Substitutions in a nanobody designed against a DUF370 domain-containing protein

Target, a DUF370 domain-containing protein from Bacillota: MFLHLGGSTVVEGKKIIAILNLEKGSAFKNLLNNNQNKKVEDVSEGKPKALVLTDDRIYITPISSLTLNKRAKEFFLL

Starting nanobody: QVQLVESGGGLVQPRGSLRLSCAASGFVDDILQMSWYRQAPGKEREMVSTILMFANVPNYSDSVKGRFTISRDNAKNTVYLHMNSLKPEDTAVYYCNAYYDGKSPWGQGTQVTVSS

Predicted starting complex, target first:
Amino acid sequence: MFLHLGGSTVVEGKKIIAILNLEKGSAFKNLLNNNQNKKVEDVSEGKPKALVLTDDRIYITPISSLTLNKRAKEFFLL
Amino acid sequence: QVQLVESGGGLVQPRGSLRLSCAASGFVDDILQMSWYRQAPGKEREMVSTILMFANVPNYSDSVKGRFTISRDNAKNTVYLHMNSLKPEDTAVYYCNAYYDGKSPWGQGTQVTVSS
């Protein structure tokens, strides 16, 4: 079960720890401070809308947190 | 609030080089990304390069890949655009942009003119 993050990038749904909105607020700073050792993979092409925290890295995606959360919930319902 | 000041524009010969600077002040710790855009007369403003401030990860438009390099000075909250192999089509007003808390303030712009 895979979640698309933009372009050819996909992440296994089971590896996702959190999805954070980057379009408002500064909550991303606390998440980054608590995950300083994780690599950052930016697939947003200059339009960062959401941050996806996984067990091994952080993704920056051009897809909104609302859309990603909706898609992830559909996986659990199936 | 974040304020942005660009500098370093000018007139340059084709195949020449130029370095632009953008200094950020204010609530700079909240900046997620800084970017360079450009706007030629009669055209829409277009992205040139971006950099994620917390991870120093750059991105480039296809038109500038291999010729332009974005970098930052962590100590001064300044980003640079190093422009090499300049072409007449690079002539534009170059704008700095910061993205923080859903806001995207712009600098005043700096003119880059590449003679034909």
């Amino acid at each position: 079960m895979f979640l698309h993050l933009g372009g050819s990038t996909v992440v296994e749904g089971k590896k996702i720890i959190a999805i954070l909105n980057l379009e408002k607020g500064s909550a991303f700073k606390n998440l980054l401070n608590n995950n300083q050792n994780k690599k950052v993979e930016d697939v947003s092409e200059g339009k960062p809308k959401a941050l996806v925290l996984t067990d091994d890295r952080i993704y920056i995606t051009p897809i909104s947190s609302l859309t990603l959360n909706k898609r992830a919930k559909e996986f659990f319902l199936l | 609030q974040v304020q942005l000041v660009e500098s370093g524009g000018g007139l340059v010969q084709p195949r020449g080089s130029l370095r632009l600077s953008c200094a950020a002040s204010g609530f700079v710790d909240d900046i997620l990304q800084m970017s360079w855009y450009r706007q030629a007369p009669g055209k829409e403003r277009e992205m040139v390069s971006t950099i994620l401030m917390f991870a120093n990860v750059p991105n480039y438009s296809d038109s500038v890949k291999g010729r332009f390099t974005i970098s930052r000075d962590n100590a001064k909250n300044t980003v640079y655009l190093h422009m090499n192999s300049l072409k007449p089509e690079d002539t534009a007003v170059y704008y700095c942009n910061a993205y923080y808390d859903g806001k995207s303030p712009w600098g005043q712009g700096t003119q880059v003119t590449v003679s034909s």

The site on the target comprised helical Phe28 and Leu32, strand residues Val40, Asp42, Lys49 and Ile60, and loop residues Leu22, Lys24 and Glu45 through Pro48. All structures and binding outcomes here were predicted, and none was measured. Numbering is sequential along each chain, and residues belong to the nanobody unless assigned to the target. Each trial modified the template, the best design up to that point, which was initially the starting nanobody.

Trial 1. Thr50→Arg + Phe54→Trp + Asp101→Glu + Gly102→Leu. In CDR2, Thr50 lay against target Gly46, and Phe54 against target Leu32, Val40 and Ile60. In CDR3, Asp101 and Gly102 hydrogen-bonded to the backbone of target Gly25 and Glu23, respectively. Computed binding went down sharply, and no reliable pose emerged. Every side chain had grown, which may have crowded the interface.

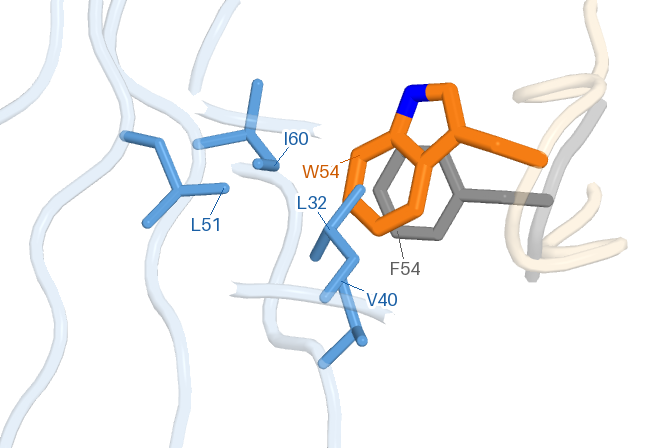
Phe54→Trp beside target Leu32, Val40 and Ile60, with the old side chain gray, the new one orange and target residues blue. In every panel, a dashed line is a polar contact in that particular model; the text goes by what most predictions agree on, which may be fewer bonds.

Trial 2. Asp30→Ser + Ala55→Gly + Asn59→Gln + Gly102→Ser. Asp30 of CDR1 formed a salt bridge with target Lys29, Ala55 touched target Val40, Asn59 hydrogen-bonded to target Asp42, and Gly102 to the target Glu23 backbone. The set was computed to be strongly unfavorable, leaving the pose uncertain. Losing both a charge pair and a methyl contact may have contributed.

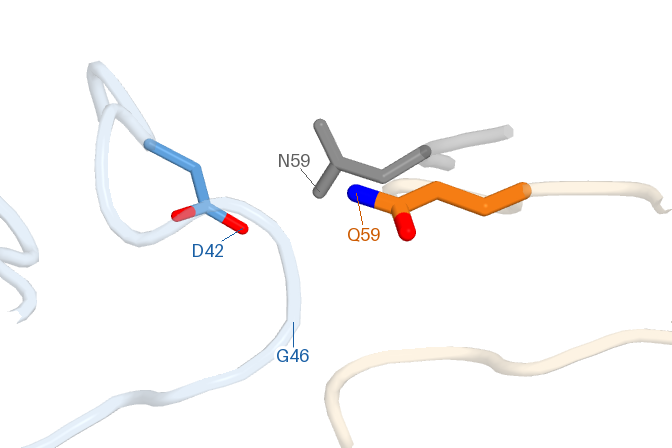
Asn59→Gln near target Asp42 and Gly46.

Trial 3. Asp29→Asn + Gln33→Arg + Leu52→Tyr + Phe54→Trp. Asp29 made a backbone hydrogen bond to target Lys29. Gln33 bonded to the target Gly46 backbone and packed against target Pro48, Leu52 contacted target Asp42 and Ile60, and Phe54 filled the neighboring hydrophobic patch. Computed binding went down, with no dependable pose. The larger side chains at 33, 52 and 54 possibly did not fit together.

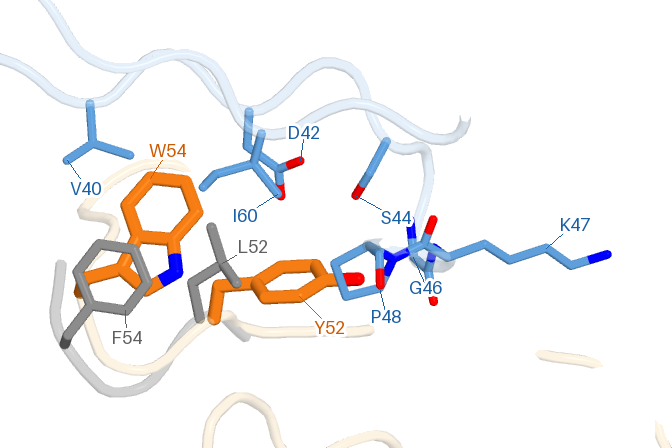
Phe54→Trp and Leu52→Tyr, overlaid on the template pose, near target Val40, Asp42, Pro48 and Ile60.

Trial 4. Asp30→Gln + Leu52→His + Phe54→Tyr + Asn59→Ser. Leu52 and Phe54 shared target Ile60, while Asp30 paired with target Lys29 and Asn59 with target Asp42. A large fall in computed binding followed, and the nanobody could not be placed reliably. Polar groups at 52 and 54 may have been costly to bury against nonpolar side chains.

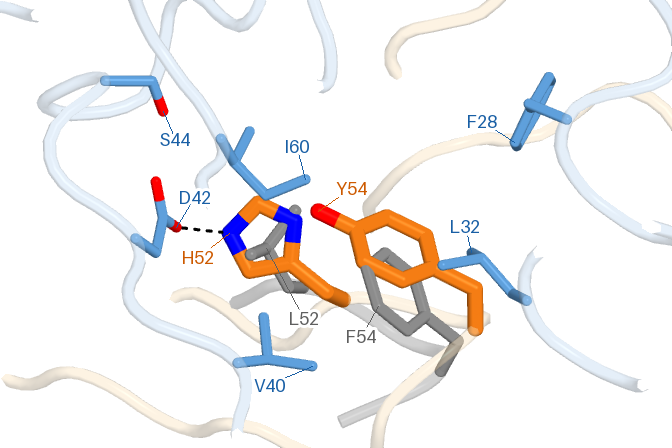
Phe54→Tyr and Leu52→His among target Phe28, Leu32, Val40, Asp42 and Ile60.

Trial 5. Asp29→Gln + Thr50→Gln + Val57→His + Asp101→Met. Asp29 and Asp101 hydrogen-bonded to target Lys29 and Gly25, respectively; Thr50 met target Gly46, and Val57 grazed target Val40 and Asp42. The combination was computed to be highly unfavorable and gave no trustworthy pose. Methionine could not replace the carboxylate's hydrogen bond, and added bulk at 50 and 57 may also have interfered.

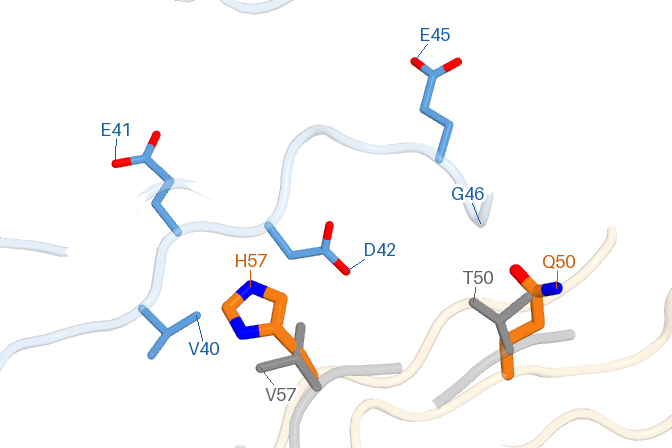
Val57→His and Thr50→Gln near target Val40, Asp42, Glu45 and Gly46.

Trial 6. Leu32→Arg + Phe54→Ile + Ala55→Val + Tyr99→Asp. Leu32 nestled against target Leu22, Phe28 and Pro48, with Tyr99 also on that proline. Phe54 and Ala55 both touched target Val40. Computed binding dropped steeply, and the pose was unresolved. Introducing charges at 32 and 99 plausibly disrupted nonpolar packing around target Pro48.

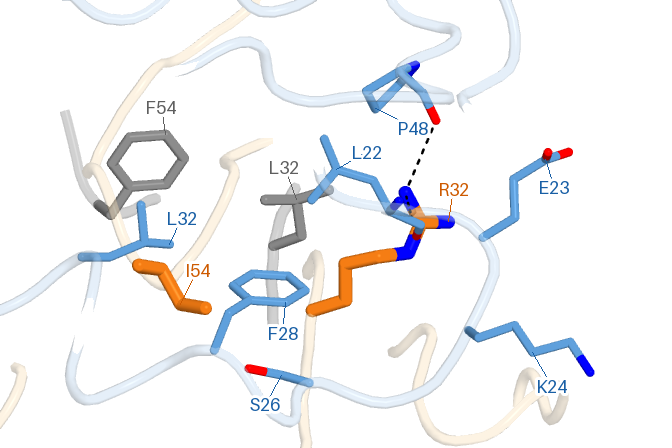
Leu32→Arg and Phe54→Ile with target Leu22, Phe28, Leu32 and Pro48.

Trial 7. Gln33→Ile + Tyr99→His + Asp101→Glu + Ser104→Tyr. Gln33 and Tyr99 both contacted target Pro48, Gln33 and Asp101 bonded to the target backbone, and Ser104 had no steady partner. These substitutions were computed to be very unfavorable, with no credible pose. One possible cause was that isoleucine cannot donate a side-chain hydrogen bond to target Gly46.

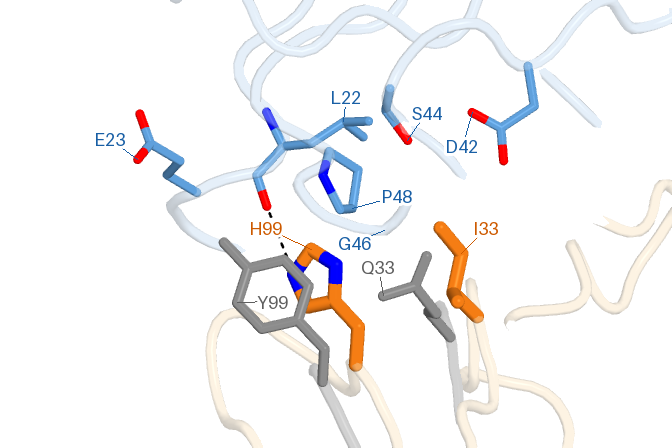
Gln33→Ile and Tyr99→His near target Leu22, Gly46 and Pro48.

Trial 8. Asp29→Ser + Leu32→Val + Leu52→Ile + Ala55→Thr. Asp29 bonded to target Lys29, Leu32 packed on target Leu22, Phe28 and Pro48, Leu52 on target Asp42 and Ile60, and Ala55 on target Val40. Computed binding went down, and no pose was well supported. The new residues at 32, 52 and 55 all branch next to the backbone, so shape may have mattered as well as hydrophobicity.

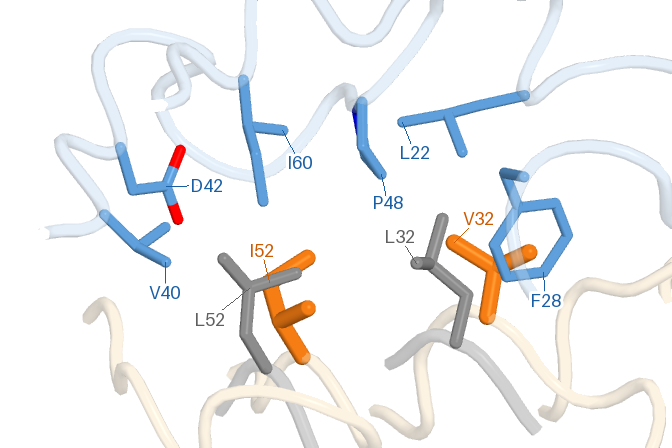
Leu32→Val and Leu52→Ile beside target Leu22, Phe28, Val40, Pro48 and Ile60.

Trial 9. Ala55→Pro + Asn56→Gly + Lys103→Arg + Ser104→Asp. Only Ala55, against target Val40, had a persistent contact. The change was computed to be strongly unfavorable, and the binding mode became uncertain. The contacts explained little, although proline followed by glycine could have reshaped the CDR2 turn that presents Phe54.

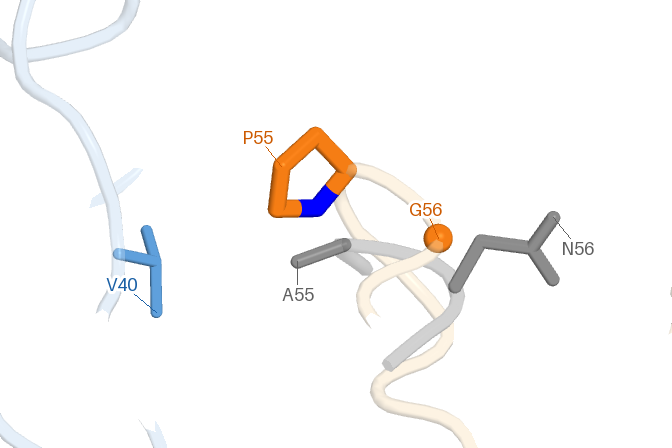
Ala55→Pro and Asn56→Gly beside target Val40.

Trial 10. Asp29→Val + Phe54→Ile + Asn59→Lys + Asp101→Val. Phe54 covered target Leu32, Val40 and Ile60, and the others hydrogen-bonded to target Lys29, Asp42 and Gly25, in that order. Computed binding fell far below the template's, without a settled pose. Loss of the aromatic ring, of the polar contacts, or of both may have been responsible.

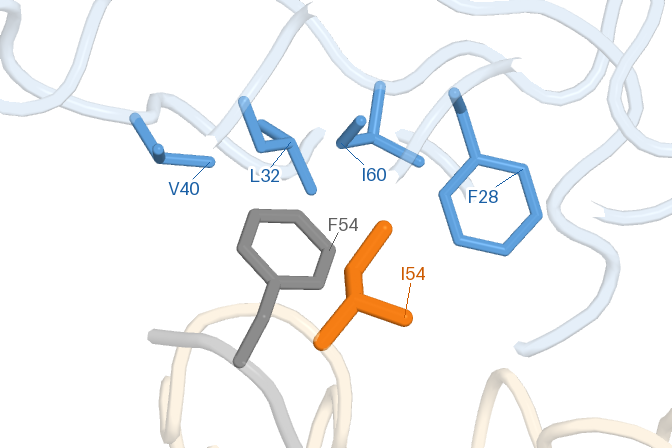
Phe54→Ile among target Phe28, Leu32, Val40 and Ile60.

Trial 11. Asp30→Arg + Val57→Thr + Tyr99→Arg + Asp101→Glu. Asp30 paired with target Lys29, Val57 brushed target Val40 and Asp42, Tyr99 rested on target Pro48, and Asp101 bonded to target Gly25. Computed binding was essentially unchanged, and the template was kept. Arg99 hydrogen-bonded to the backbone of target Leu22 and Pro48, Glu101 bonded to target Ser26, and Thr57 packed on target Asp42. Arg30 only skimmed target Phe28. The new contacts may have offset the loss of the salt bridge and of hydrogen bonds from Asn59 and Gly102.

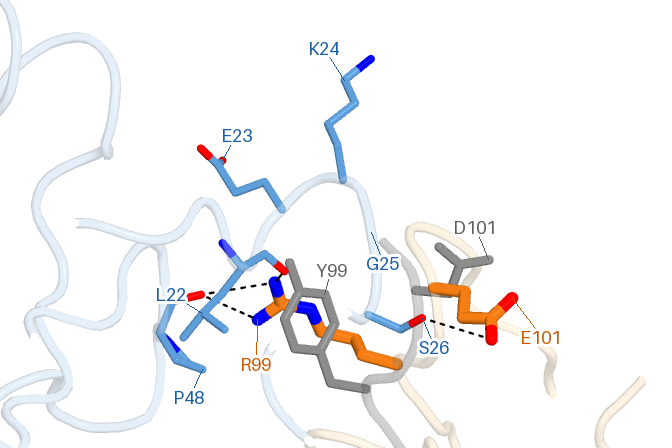
Tyr99→Arg and Asp101→Glu with target Leu22, Gly25, Ser26 and Pro48.

Trial 12. Asp30→Glu. The aspartate formed the salt bridge to target Lys29. This substitution was computed to be about neutral and was not carried forward. The longer glutamate kept the bridge and added a hydrogen bond to target Ser26, perhaps worth little in competition with water.

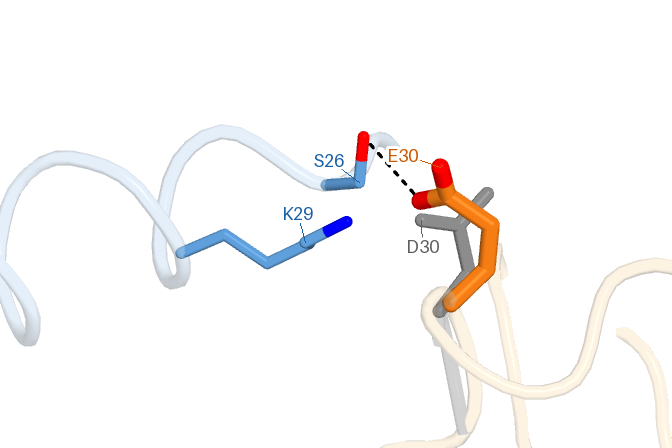
Asp30→Glu with target Ser26 and Lys29.

Trial 13. Asp30→Tyr + Leu52→Asp + Ala55→Val + Gly102→Trp. Asp30 and Gly102 made polar contacts with target Lys29 and Glu23, Leu52 lay on target Asp42 and Ile60, and Ala55 on target Val40. Computed binding went down markedly, and no convincing pose remained. Asp52 would have put a carboxylate beside both an acid and a hydrophobic side chain, a likely liability.

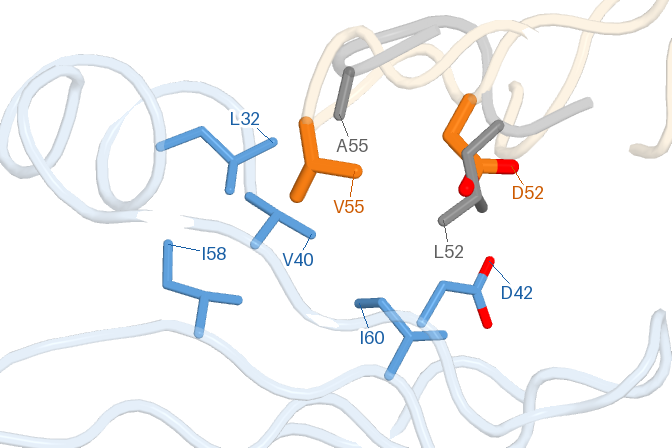
Leu52→Asp and Ala55→Val near target Val40, Asp42 and Ile60.

Trial 14. Asp30→Glu + Gln33→Ser + Val57→Ala + Gly102→Asp. Asp30 paired with target Lys29, Gln33 engaged target Gly46 and Pro48, Val57 lightly touched target Val40 and Asp42, and Gly102 bonded to the target Glu23 backbone. The set was computed to be strongly favorable and became the template.

Ser33 kept the Gly46 hydrogen bond and the Pro48 contact on the target, and Ala57 packed on target Val40. Framework Met47 gained target Glu45, Leu52 gained target Pro48, and Phe54 shifted from target Val40 toward target Leu22. Leu32 lost target Phe28, and Asn59 its earlier bond to target Asp42. Glu30 had no steady partner, while Asp102 sat near the like charge of target Glu23. Smaller residues at 33 and 57 may have allowed closer seating, but neither was tested alone.

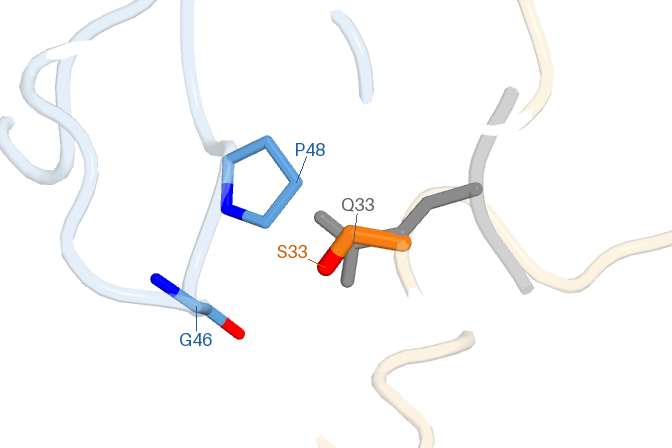
Gln33→Ser beside target Gly46 and Pro48.

Trial 15. Leu32→Ile + Ser33→Phe + Phe54→Met + Ser104→Trp. Leu32 touched target Leu22 and Pro48, Ser33 bonded to target Gly46, and Ser104 grazed target Lys47. Phe54 now contacted target Leu22, Phe28, Leu32 and Ile60. Computed binding declined sharply, leaving no reliable pose. Phe33 would have removed a hydrogen bond and possibly crowded the target loop.

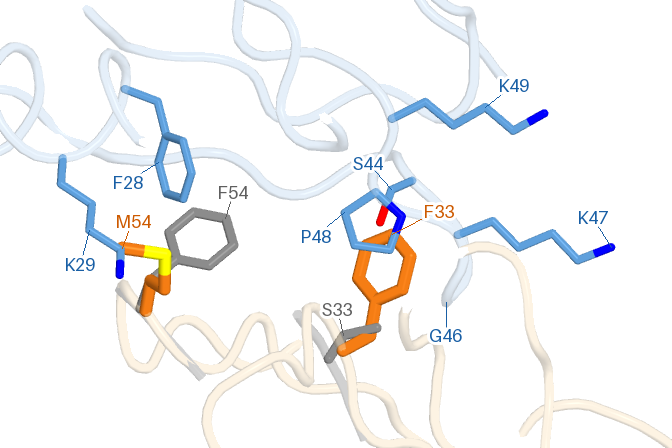
Phe54→Met and Ser33→Phe, overlaid on the template pose, near target Phe28, Gly46 and Pro48.

Trial 16. Ser35→Phe. The serine made only a glancing contact with target Gly46. This single substitution was computed to be highly unfavorable, and the pose was undetermined. There was probably no room for a ring so near the target backbone, although disturbance of the nanobody's own packing was also possible.

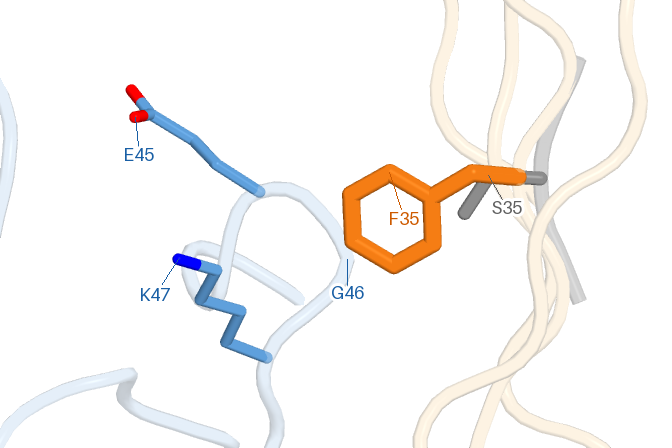
Ser35→Phe, overlaid on the template pose, beside target Glu45, Gly46 and Lys47.

Trial 17. Leu32→Phe + Ser33→Asp + Ala55→Gln + Asn59→Leu. Leu32 packed on target Leu22 and Pro48, and Ala55 on target Val40. Ser33 and Asn59 bonded to the backbone of target Gly46 and Asp42, respectively. Computed binding went down by a wide margin, with no secure placement. Extra bulk at 32 and 55, or a carboxylate facing a backbone carbonyl at 33, could have accounted for this.

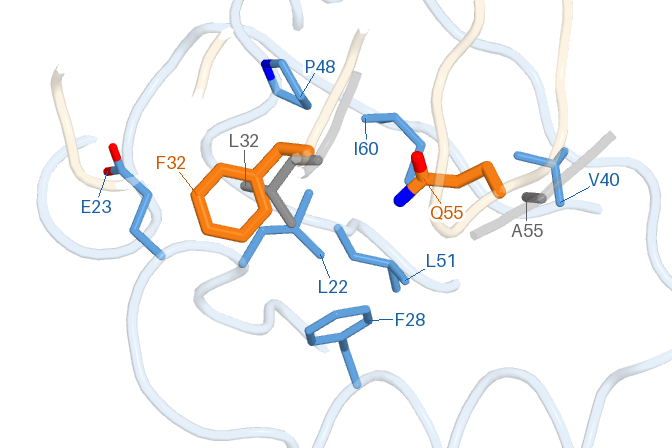
Leu32→Phe and Ala55→Gln, overlaid on the template pose, near target Leu22, Phe28, Val40 and Pro48.

Trial 18. Asn59→Glu. The asparagine hydrogen-bonded to the target Asp42 backbone. Computed binding went up, and the variant became the template. Glu59 made only marginal contact with target Asp42, so its own contacts did not explain the gain. In this model, Glu30 formed a salt bridge with target Lys24, and Tyr99 packed along target Lys47, Pro48 and Lys49.

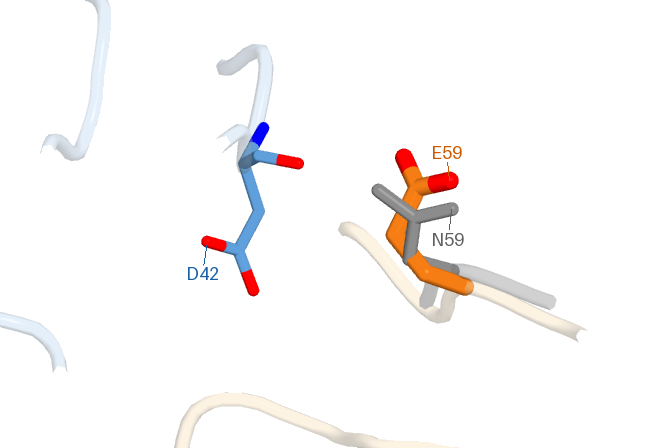
Asn59→Glu near target Asp42.

The best design carried Asp30→Glu + Gln33→Ser + Val57→Ala + Asn59→Glu + Gly102→Asp. Its computed binding was far above that of the starting nanobody, although confidence in the predicted interface was only moderate.

Final nanobody: QVQLVESGGGLVQPRGSLRLSCAASGFVDEILSMSWYRQAPGKEREMVSTILMFANAPEYSDSVKGRFTISRDNAKNTVYLHMNSLKPEDTAVYYCNAYYDDKSPWGQGTQVTVSS

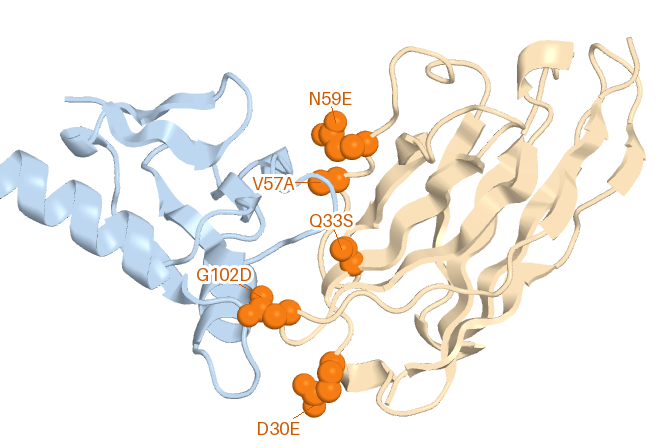
The final complex, with the target pale blue, the nanobody pale orange and side chains that differ from the start as orange spheres.

For this target, the predictions favored a nonpolar core: Phe54 against target Leu22, Phe28, Leu32 and Ile60, Leu32 against target Leu22 and Pro48, and Leu52 against target Asp42, Pro48 and Ile60. Every variant altering these positions was computed to be unfavorable, though always alongside other substitutions. Around that core they favored small side chains, namely a hydrogen-bonding serine at 33 and serine at 35 facing target Gly46, and alanines at 55 and 57 on target Val40.

The rim was more tolerant. Tyr99 covered the target loop around Pro48, though arginine was accommodated in one combination, and either acid served at 30. Glutamate was favored over asparagine at 59, for reasons that remained unclear. The predictions argued most directly against a bulky ring at 35, and more tentatively against bulk at 33, 50 and 55 or polar and charged groups in the core.